Interviewer: A lone phenylalanine stands out in the mostly helical, largely nonpolar site on our target, an SCP2 domain-containing protein from Pseudonocardiaceae.

The target is: MLEALRSADLGQVEPRQFARIIAGASKAQLDTVVADRELREKVLGEIFRRMSAHLRPERAAELDAVVRWRLTGGADADGYDRFETVIRNGECAVSREPREKPRVTITVAPVDFFKLITHQATPAVMFVTGRLKVKGDLAFAAGLIGYFDLPKP

The starting nanobody is: QVQLQESGGGLVQAGGSLRLSCAASGYPVRLLIMAWYRQAPGKEREFVAAISPNGDIRYADSVKGRFTISRDNAKNTVYLQMNSLKPEDTAVYYCAAVRVVRGEMEQYWGQGTQVTVSS

Modelled complex:
């Protein structure tokens, strides 16, 4: 299972198979992934690339928002890996450079982020338990994952 | 629109028990994520326990095995049974509710109730 995540062809993995690999991994296996700096960057980068490529345009047609994602345990000066999803005119782009004020900033551990994108947890429950921290538009954050066509495992 | 009122706080000896209540009005608790948080002086508010509409229950590690959250839908009330209390459980306890409608979250807070555990 972890071997598939180390593959140089991670971008060629079918969407449902990618979700199954992540959802089927144990917490210990995912902790191993996130502790390996190169593997962590590879997996997170691929997830955000897939999110941006699978925006649901019918749901996001009138959306103009910047979402700042802060993944804990990262290499930035403040201890995060930062990704920004910029949703505008029915399109989504991923940026690592903060150029605009975000509508919402979401702070989450990578293993919890994996649960969100594989539909193993909801933003609301994670928010209540403190596993997902939200600064800004809380109502927007709750429905955010639903703007993306992410496969169920 | 959702209004929350905590009660049941007070002073208790270490090892003792206390039951907090959170009465809700304006919306059925069976449709809300109901939660307890606490805040000790000089510390950030921390999660204690939650119960979801589907009955899923979560606890903070620090209280697991000692605290029990429960819900009475007929009385529109949520409870926190706190057993084996320790001085470190001393805090203002807040009831909170999260309502999720059409993919939006709305959060509501009670005013808090003081729990003091003496050694």
């Amino acid at each position: 299972m972890l071997e598939a995540l180390r593959s140089a062809d991670l971008g060629q993995v079918e969407p449902r198979q990618f979700a199954r690999i992540i959802a089927g991994a144990s917490k210990a296996q995912l902790d191993t992934v996130v502790a390996d700096r190169e593997l962590r960057e590879k997996v997170l980068g691929e997830i955000f690339r897939r999110m941006s490529a699978h925006l649901r345009p019918e749901r996001a047609a009138e959306l103009d928002a910047v979402v700042r994602w802060r993944l804990t345990g990262g290499a930035d000066a403040d201890g995060y890996d930062r990704f920004e999803t910029v949703i505008r005119n029915g399109e989504c782009a991923v940026s690592r450079e903060p150029r605009e004020k975000p509508r919402v900033t979401i702070t989450v551990a990578p293993v919890d982020f994996f649960k969100l994108i594989t539909h193993q947890a909801t933003p609301a429950v994670m928010f209540v338990t403190g596993r997902l921290k939200v600064k800004g538009d809380l109502a927007f954050a709750a429905g955010l994952i639903g703007y993306f066509d992410l496969p169920k495992p | 629109q959702v209004q929350l009122q905590e009660s049941g706080g007070g002073l208790v000896q270490a090892g003792g028990s206390l039951r907090l209540s959170c009465a809700a009005s304006g919306y059925p608790v069976r449709l809300l994520i109901m939660a307890w948080y606490r805040q000790a002086p000089g510390k950030e508010r921390e999660f204690v326990a939650a119960i979801s509409p589907n009955g899923d229950i979560r606890y903070a590690d620090s209280v697991k095995g000692r605290f029990t959250i429960s819900r009475d839908n007929a009385k529109n009330t949520v409870y926190l049974q706190m057993n084996s209390l320790k001085p470190e459980d001393t805090a203002v306890y807040y009831c909170a509710a999260v309502r999720v409608v059409r993919g939006e979250m709305e959060q509501y807070w009670g005013q808090g109730t003081q729990v003091t555990v003496s050694s």

How should I read the comparisons?

Designer: Every structure and binding verdict is a prediction from a modelled interface, not a measurement. Numbering is sequential along each chain, with no antibody scheme.

Interviewer: Val100 in the binder's CDR3 only grazes target Ala124. How would you describe the impact of Val100Phe on binding?

Designer: Negative, the prediction says. The variant has no reliable placement on the target, so I can only suggest that the ring is too bulky here.

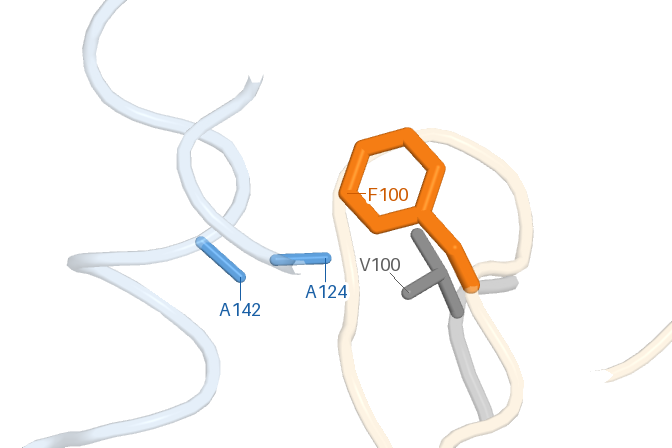
Val100Phe, with the old side chain in gray, the new one in orange, and target Ala124 and Ala142 in blue. Here and below, any dashes link polar atoms that lie close in one sampled model; the text counts only contacts that most of the models share.

Interviewer: Ile33 in CDR1 rests on target Ala124, Val125 and Val128, and Gln107 in CDR3 on target Phe127. With Ile33Met and Gln107Tyr, is binding tightened or loosened?

Designer: Loosened, by the look of the model, with no trustworthy bound arrangement. Either replacement could disturb the fit, and I can't separate them.

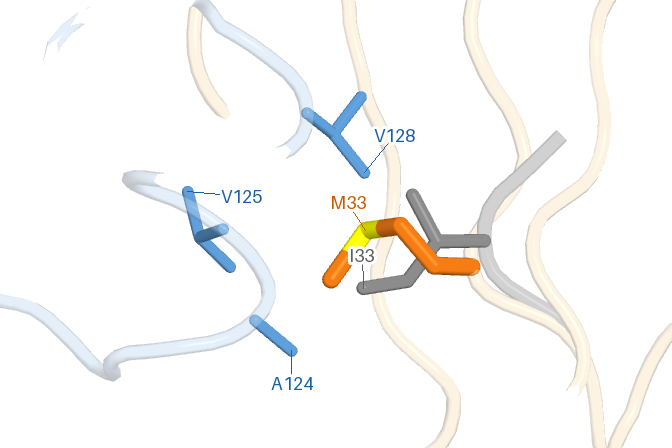
Ile33Met beside target Ala124, Val125 and Val128.

Interviewer: Val98 in CDR3 lies against target Val128. Does Val98Met cost us anything?

Designer: Yes, predicted binding drops. The new contacts are uncertain, but a long, flexible methionine may suit this space less than compact valine.

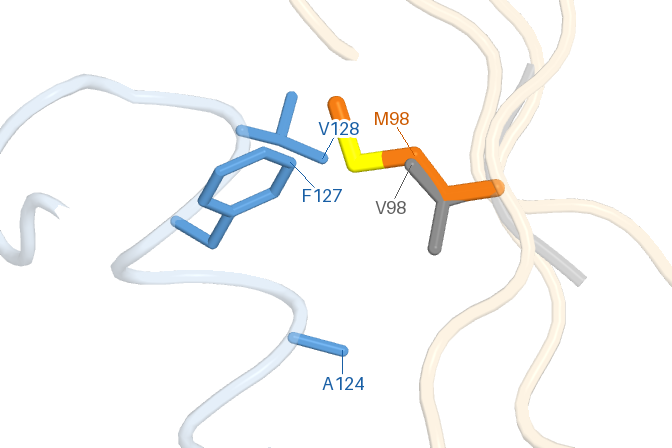
Val98Met, overlaid on the earlier design's pose, with target Ala124, Phe127 and Val128.

Interviewer: Met105 in CDR3 nestles among target Ala124, Phe127, Leu138 and Ala142. Rank Met105Val against the running best: which binds more strongly?

Designer: The running best, still the starting design, is predicted to. The variant's position is unresolved, though valine is probably too short to span that nonpolar patch.

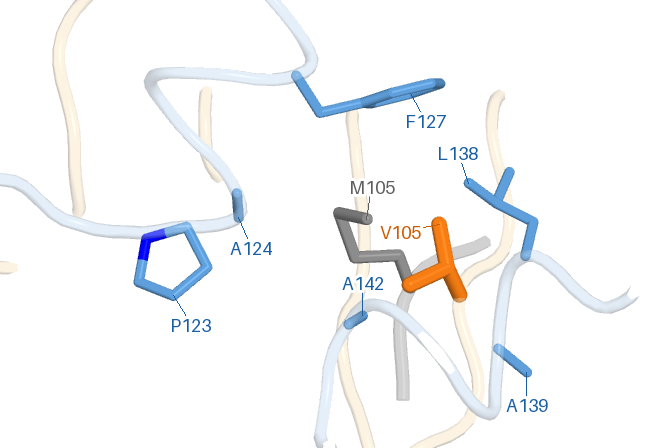
Met105Val among target Ala124, Phe127, Leu138 and Ala142.

Interviewer: Binder Gln107 leans on target Phe127. Can you tell me whether Gln107Leu damages the interface?

Designer: Yes, binding is expected to suffer. Leucine seems a natural partner for an aromatic ring, but there is no dependable structure to explain the loss.

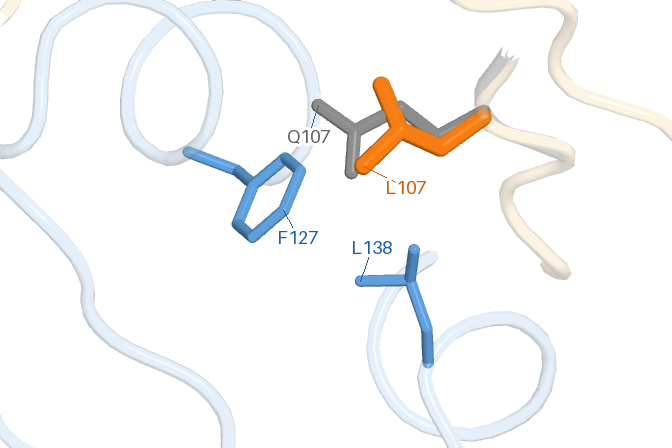
Gln107Leu, overlaid on the earlier design's pose, with target Phe127 and Leu138.

Interviewer: Ser52 in CDR2 just brushes target Val125. Following Ser52Phe, how does the binder compare with the running best?

Designer: It binds better in the prediction and becomes the running best. The ring packs against Val125, plausibly covering nonpolar surface that small, polar serine leaves open. Elsewhere, binder Glu44 gains a salt bridge to target Lys133, while binder Ile33 loses its packing on target Ala124 and Val125, and framework Tyr37 its packing on target Val128.

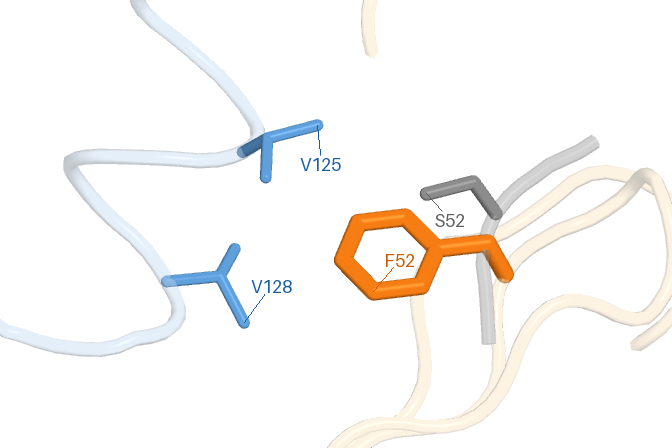
Ser52Phe beside target Val125 and Val128.

Interviewer: Gly103 in CDR3 shares a backbone hydrogen bond with target Gly143, and binder Gln107 touches target Phe127. What is the impact of Gly103Arg with Gln107Leu?

Designer: Negligible, as computed, so neither is kept. Arginine retains the bond and packs against Gly143, but sits near the like-charged target Arg59. Leucine touches target Phe127 and Leu138. Gains and penalties may cancel.

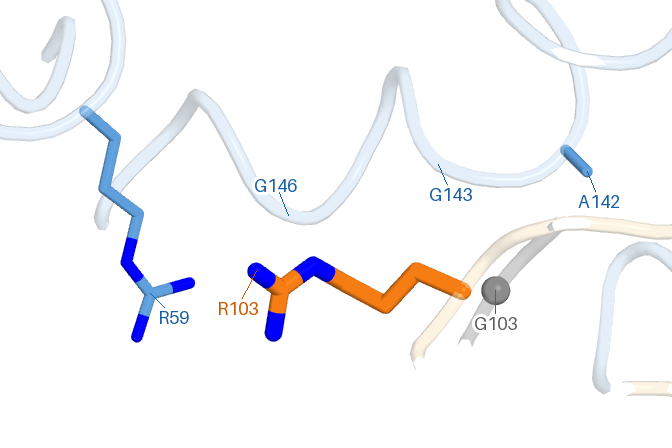
Gly103Arg with target Arg59, Ala142, Gly143 and Gly146.

Interviewer: Glu104 in CDR3 meets target Ala139, while binder Met105 covers target Ala124, Phe127, Leu138 and Ala142. With Glu104Ile and Met105Trp, is binding tightened or loosened?

Designer: Seemingly neither in the model, so the running best stays. Tryptophan keeps methionine's partners and adds target Pro123, but isoleucine only skims target Ala142, and binder Glu44 loses its salt bridge. The wider coverage may just offset those losses.

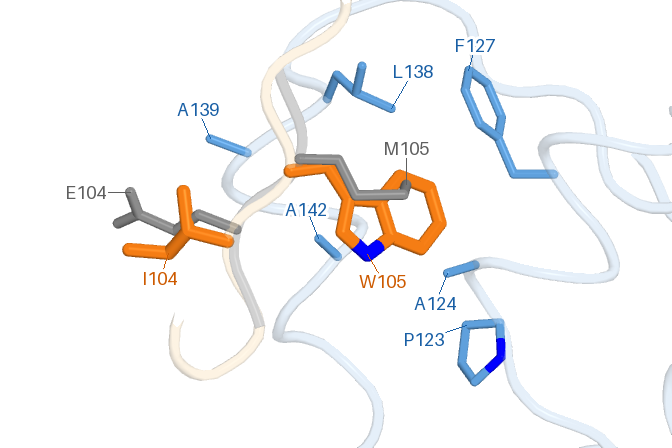
Met105Trp and Glu104Ile with target Pro123, Phe127, Leu138, Ala139 and Ala142.

Interviewer: Binder Phe52 sits on target Val125, and Glu106 in CDR3 has no lasting target contact. Does Phe52Val with Glu106Ser cost us anything?

Designer: No, it gains predicted binding, and both swaps carry forward. Valine still touches Val125, and binder Ile33 and Tyr37 recover their lost packing, although the Glu44 salt bridge goes. The smaller side chain may let its neighbours settle, but Glu106Ser could also contribute.

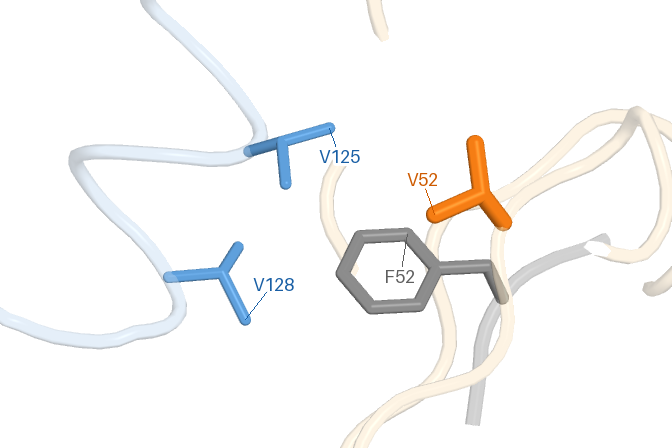
Phe52Val beside target Val125 and Val128.

Interviewer: Binder Glu104 rests against target Ala139. Rank Glu104Arg against the running best: which is stronger?

Designer: The variant appears stronger in the model and becomes the running best. Arginine also packs against Ala139, and it lies near the target's Arg103, where like charges should repel. These contacts don't explain the gain.

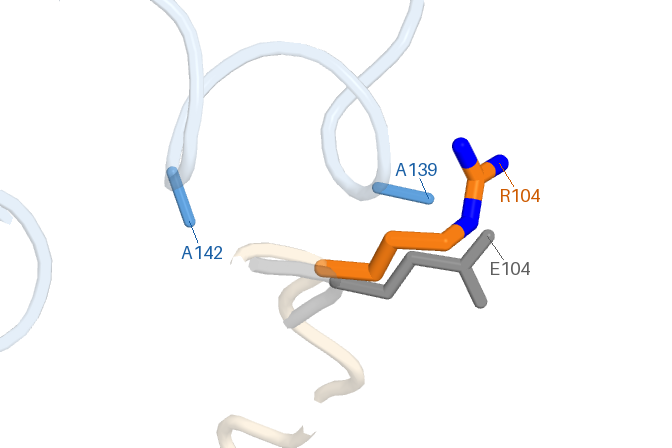
Glu104Arg beside target Ala139 and Ala142.

Interviewer: Binder Ile33 touches target Ala124, Val125 and Val128. Binder Met105 fills its nonpolar patch and now has a backbone hydrogen bond to target Ala139. Does Ile33Met with Met105Val damage the interface?

Designer: Yes, predicted binding suffers badly, and no convincing complex emerges. Met105Val is unfavorable alone in the starting design, so lost reach is a likely factor. The share due to Ile33Met is unknown.

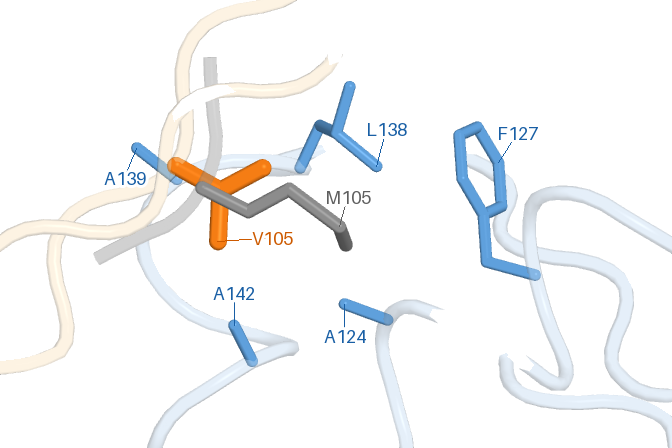
Met105Val, overlaid on the earlier design's pose, with target Ala124, Phe127, Leu138, Ala139 and Ala142.

Interviewer: Binder Gln107 still lies against target Phe127. Following Gln107Leu in this background, how does the variant compare with the running best?

Designer: It is predicted to bind worse, even though leucine reaches both Phe127 and target Leu138. The contacts don't account for that. Perhaps glutamine's shape or polar tip suits this spot better.

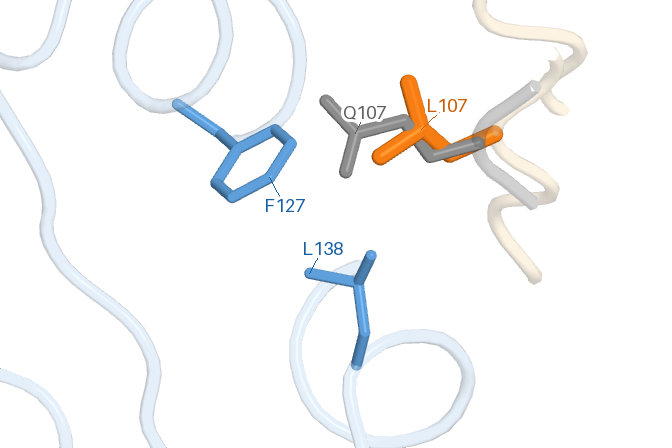
Gln107Leu beside target Phe127 and Leu138.

Interviewer: Binder Ser106 has no regular partner on the target, while Gln107 has target Phe127. How would you describe the impact of Ser106Thr with Gln107Ala?

Designer: Strongly negative, by the prediction. Threonine finds no partner either, and alanine leaves Phe127 and hardly reaches target Leu138. Losing contact with the ring is the likelier cause, though neither swap is isolated.

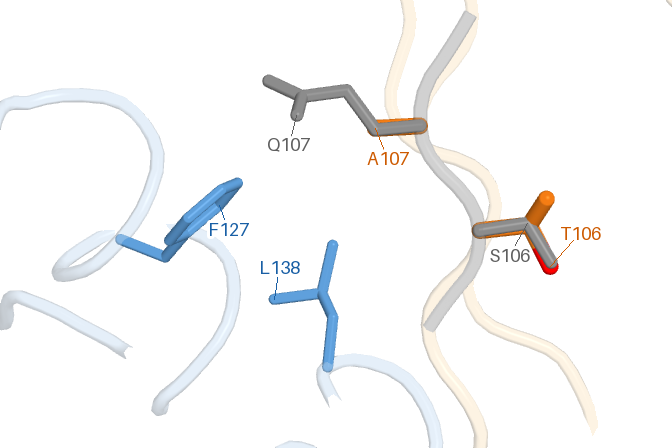
Gln107Ala and Ser106Thr with target Phe127 and Leu138.

Interviewer: Binder Ile33 contacts target Ala124, Val125 and Val128, and binder Arg104 lies on target Ala139, near target Arg103. With Ile33Leu and Arg104Val, is binding tightened or loosened?

Designer: Greatly loosened, as modelled. Leucine keeps the same partners, while valine scarcely meets Ala139. The shorter reach at 104 may matter, as may the shifted branching at 33.

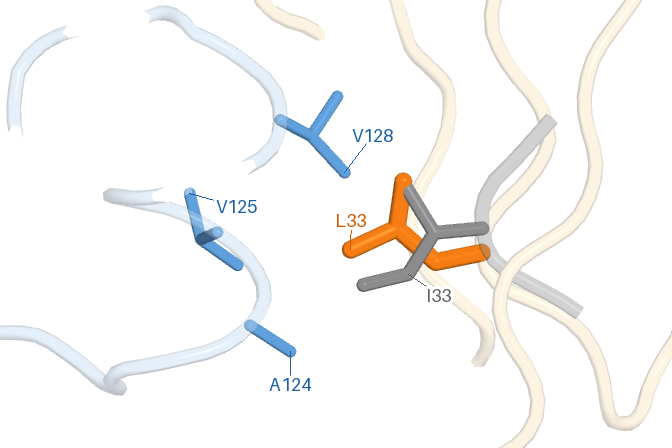
Ile33Leu beside target Ala124, Val125 and Val128.

Interviewer: Binder Ile33 has those same contacts, and binder Gly103 its backbone bond to target Gly143. Does Ile33Leu with Gly103Val cost us anything?

Designer: Yes, a great deal of predicted binding. Leucine again keeps its partners, and valine holds the bond while packing against Gly143, so the contacts offer no explanation. Both variants containing Ile33Leu fall steeply, which casts suspicion on that swap without isolating it.

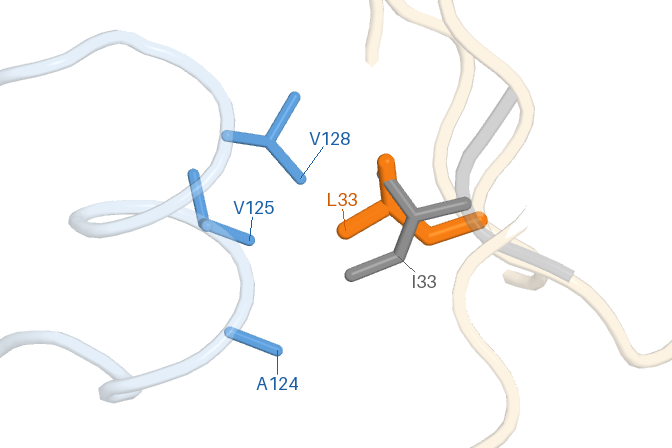
Ile33Leu with target Ala124, Val125 and Val128.

Interviewer: Which design ranks highest overall?

Designer: The one carrying Ser52Val, Glu104Arg and Glu106Ser relative to the start. It is predicted to bind far better than the starting nanobody, with a confidently modelled interface.

Its sequence is: QVQLQESGGGLVQAGGSLRLSCAASGYPVRLLIMAWYRQAPGKEREFVAAIVPNGDIRYADSVKGRFTISRDNAKNTVYLQMNSLKPEDTAVYYCAAVRVVRGRMSQYWGQGTQVTVSS

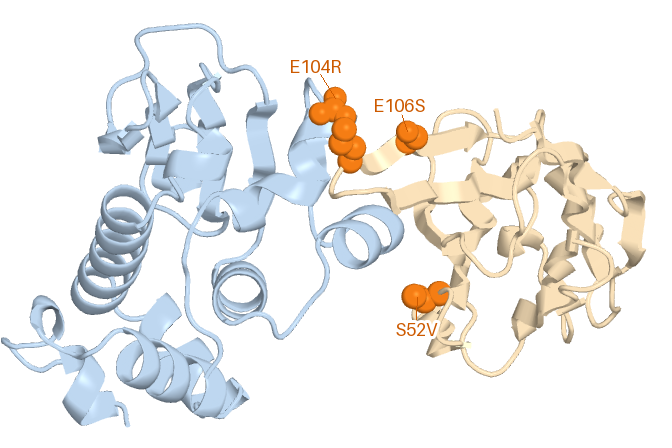
The whole final complex, with the target in pale blue, the binder in pale orange, and the Ser52Val, Glu104Arg and Glu106Ser side chains as orange spheres.

Interviewer: So what does this target want from a binder?

Designer: The predictions favor closely fitted nonpolar side chains along the target helix running through Ala124 to Thr129. The binder supplies Ile33, Val52 and Val98 there, with Tyr37, Phe47 and Arg58 alongside. Tyr37 also hydrogen-bonds to the backbone of target Val128.

In CDR3, they favor a long nonpolar residue such as methionine at 105, reaching target Phe127 and Leu138, and glutamine at 107 against Phe127. Binder Gly103 and Met105 add backbone bonds to target Gly143 and Ala139. Arginine is preferred at 104 for unclear reasons, and serine at 106 is supported only together with valine at 52.

They argue against phenylalanine at binder position 100, methionine at 98, valine at 105 and leucine at 107. Replacing Ile33 also looks risky, although that evidence comes entirely from paired swaps. On this surface, extra hydrophobic contact does not by itself improve predicted binding.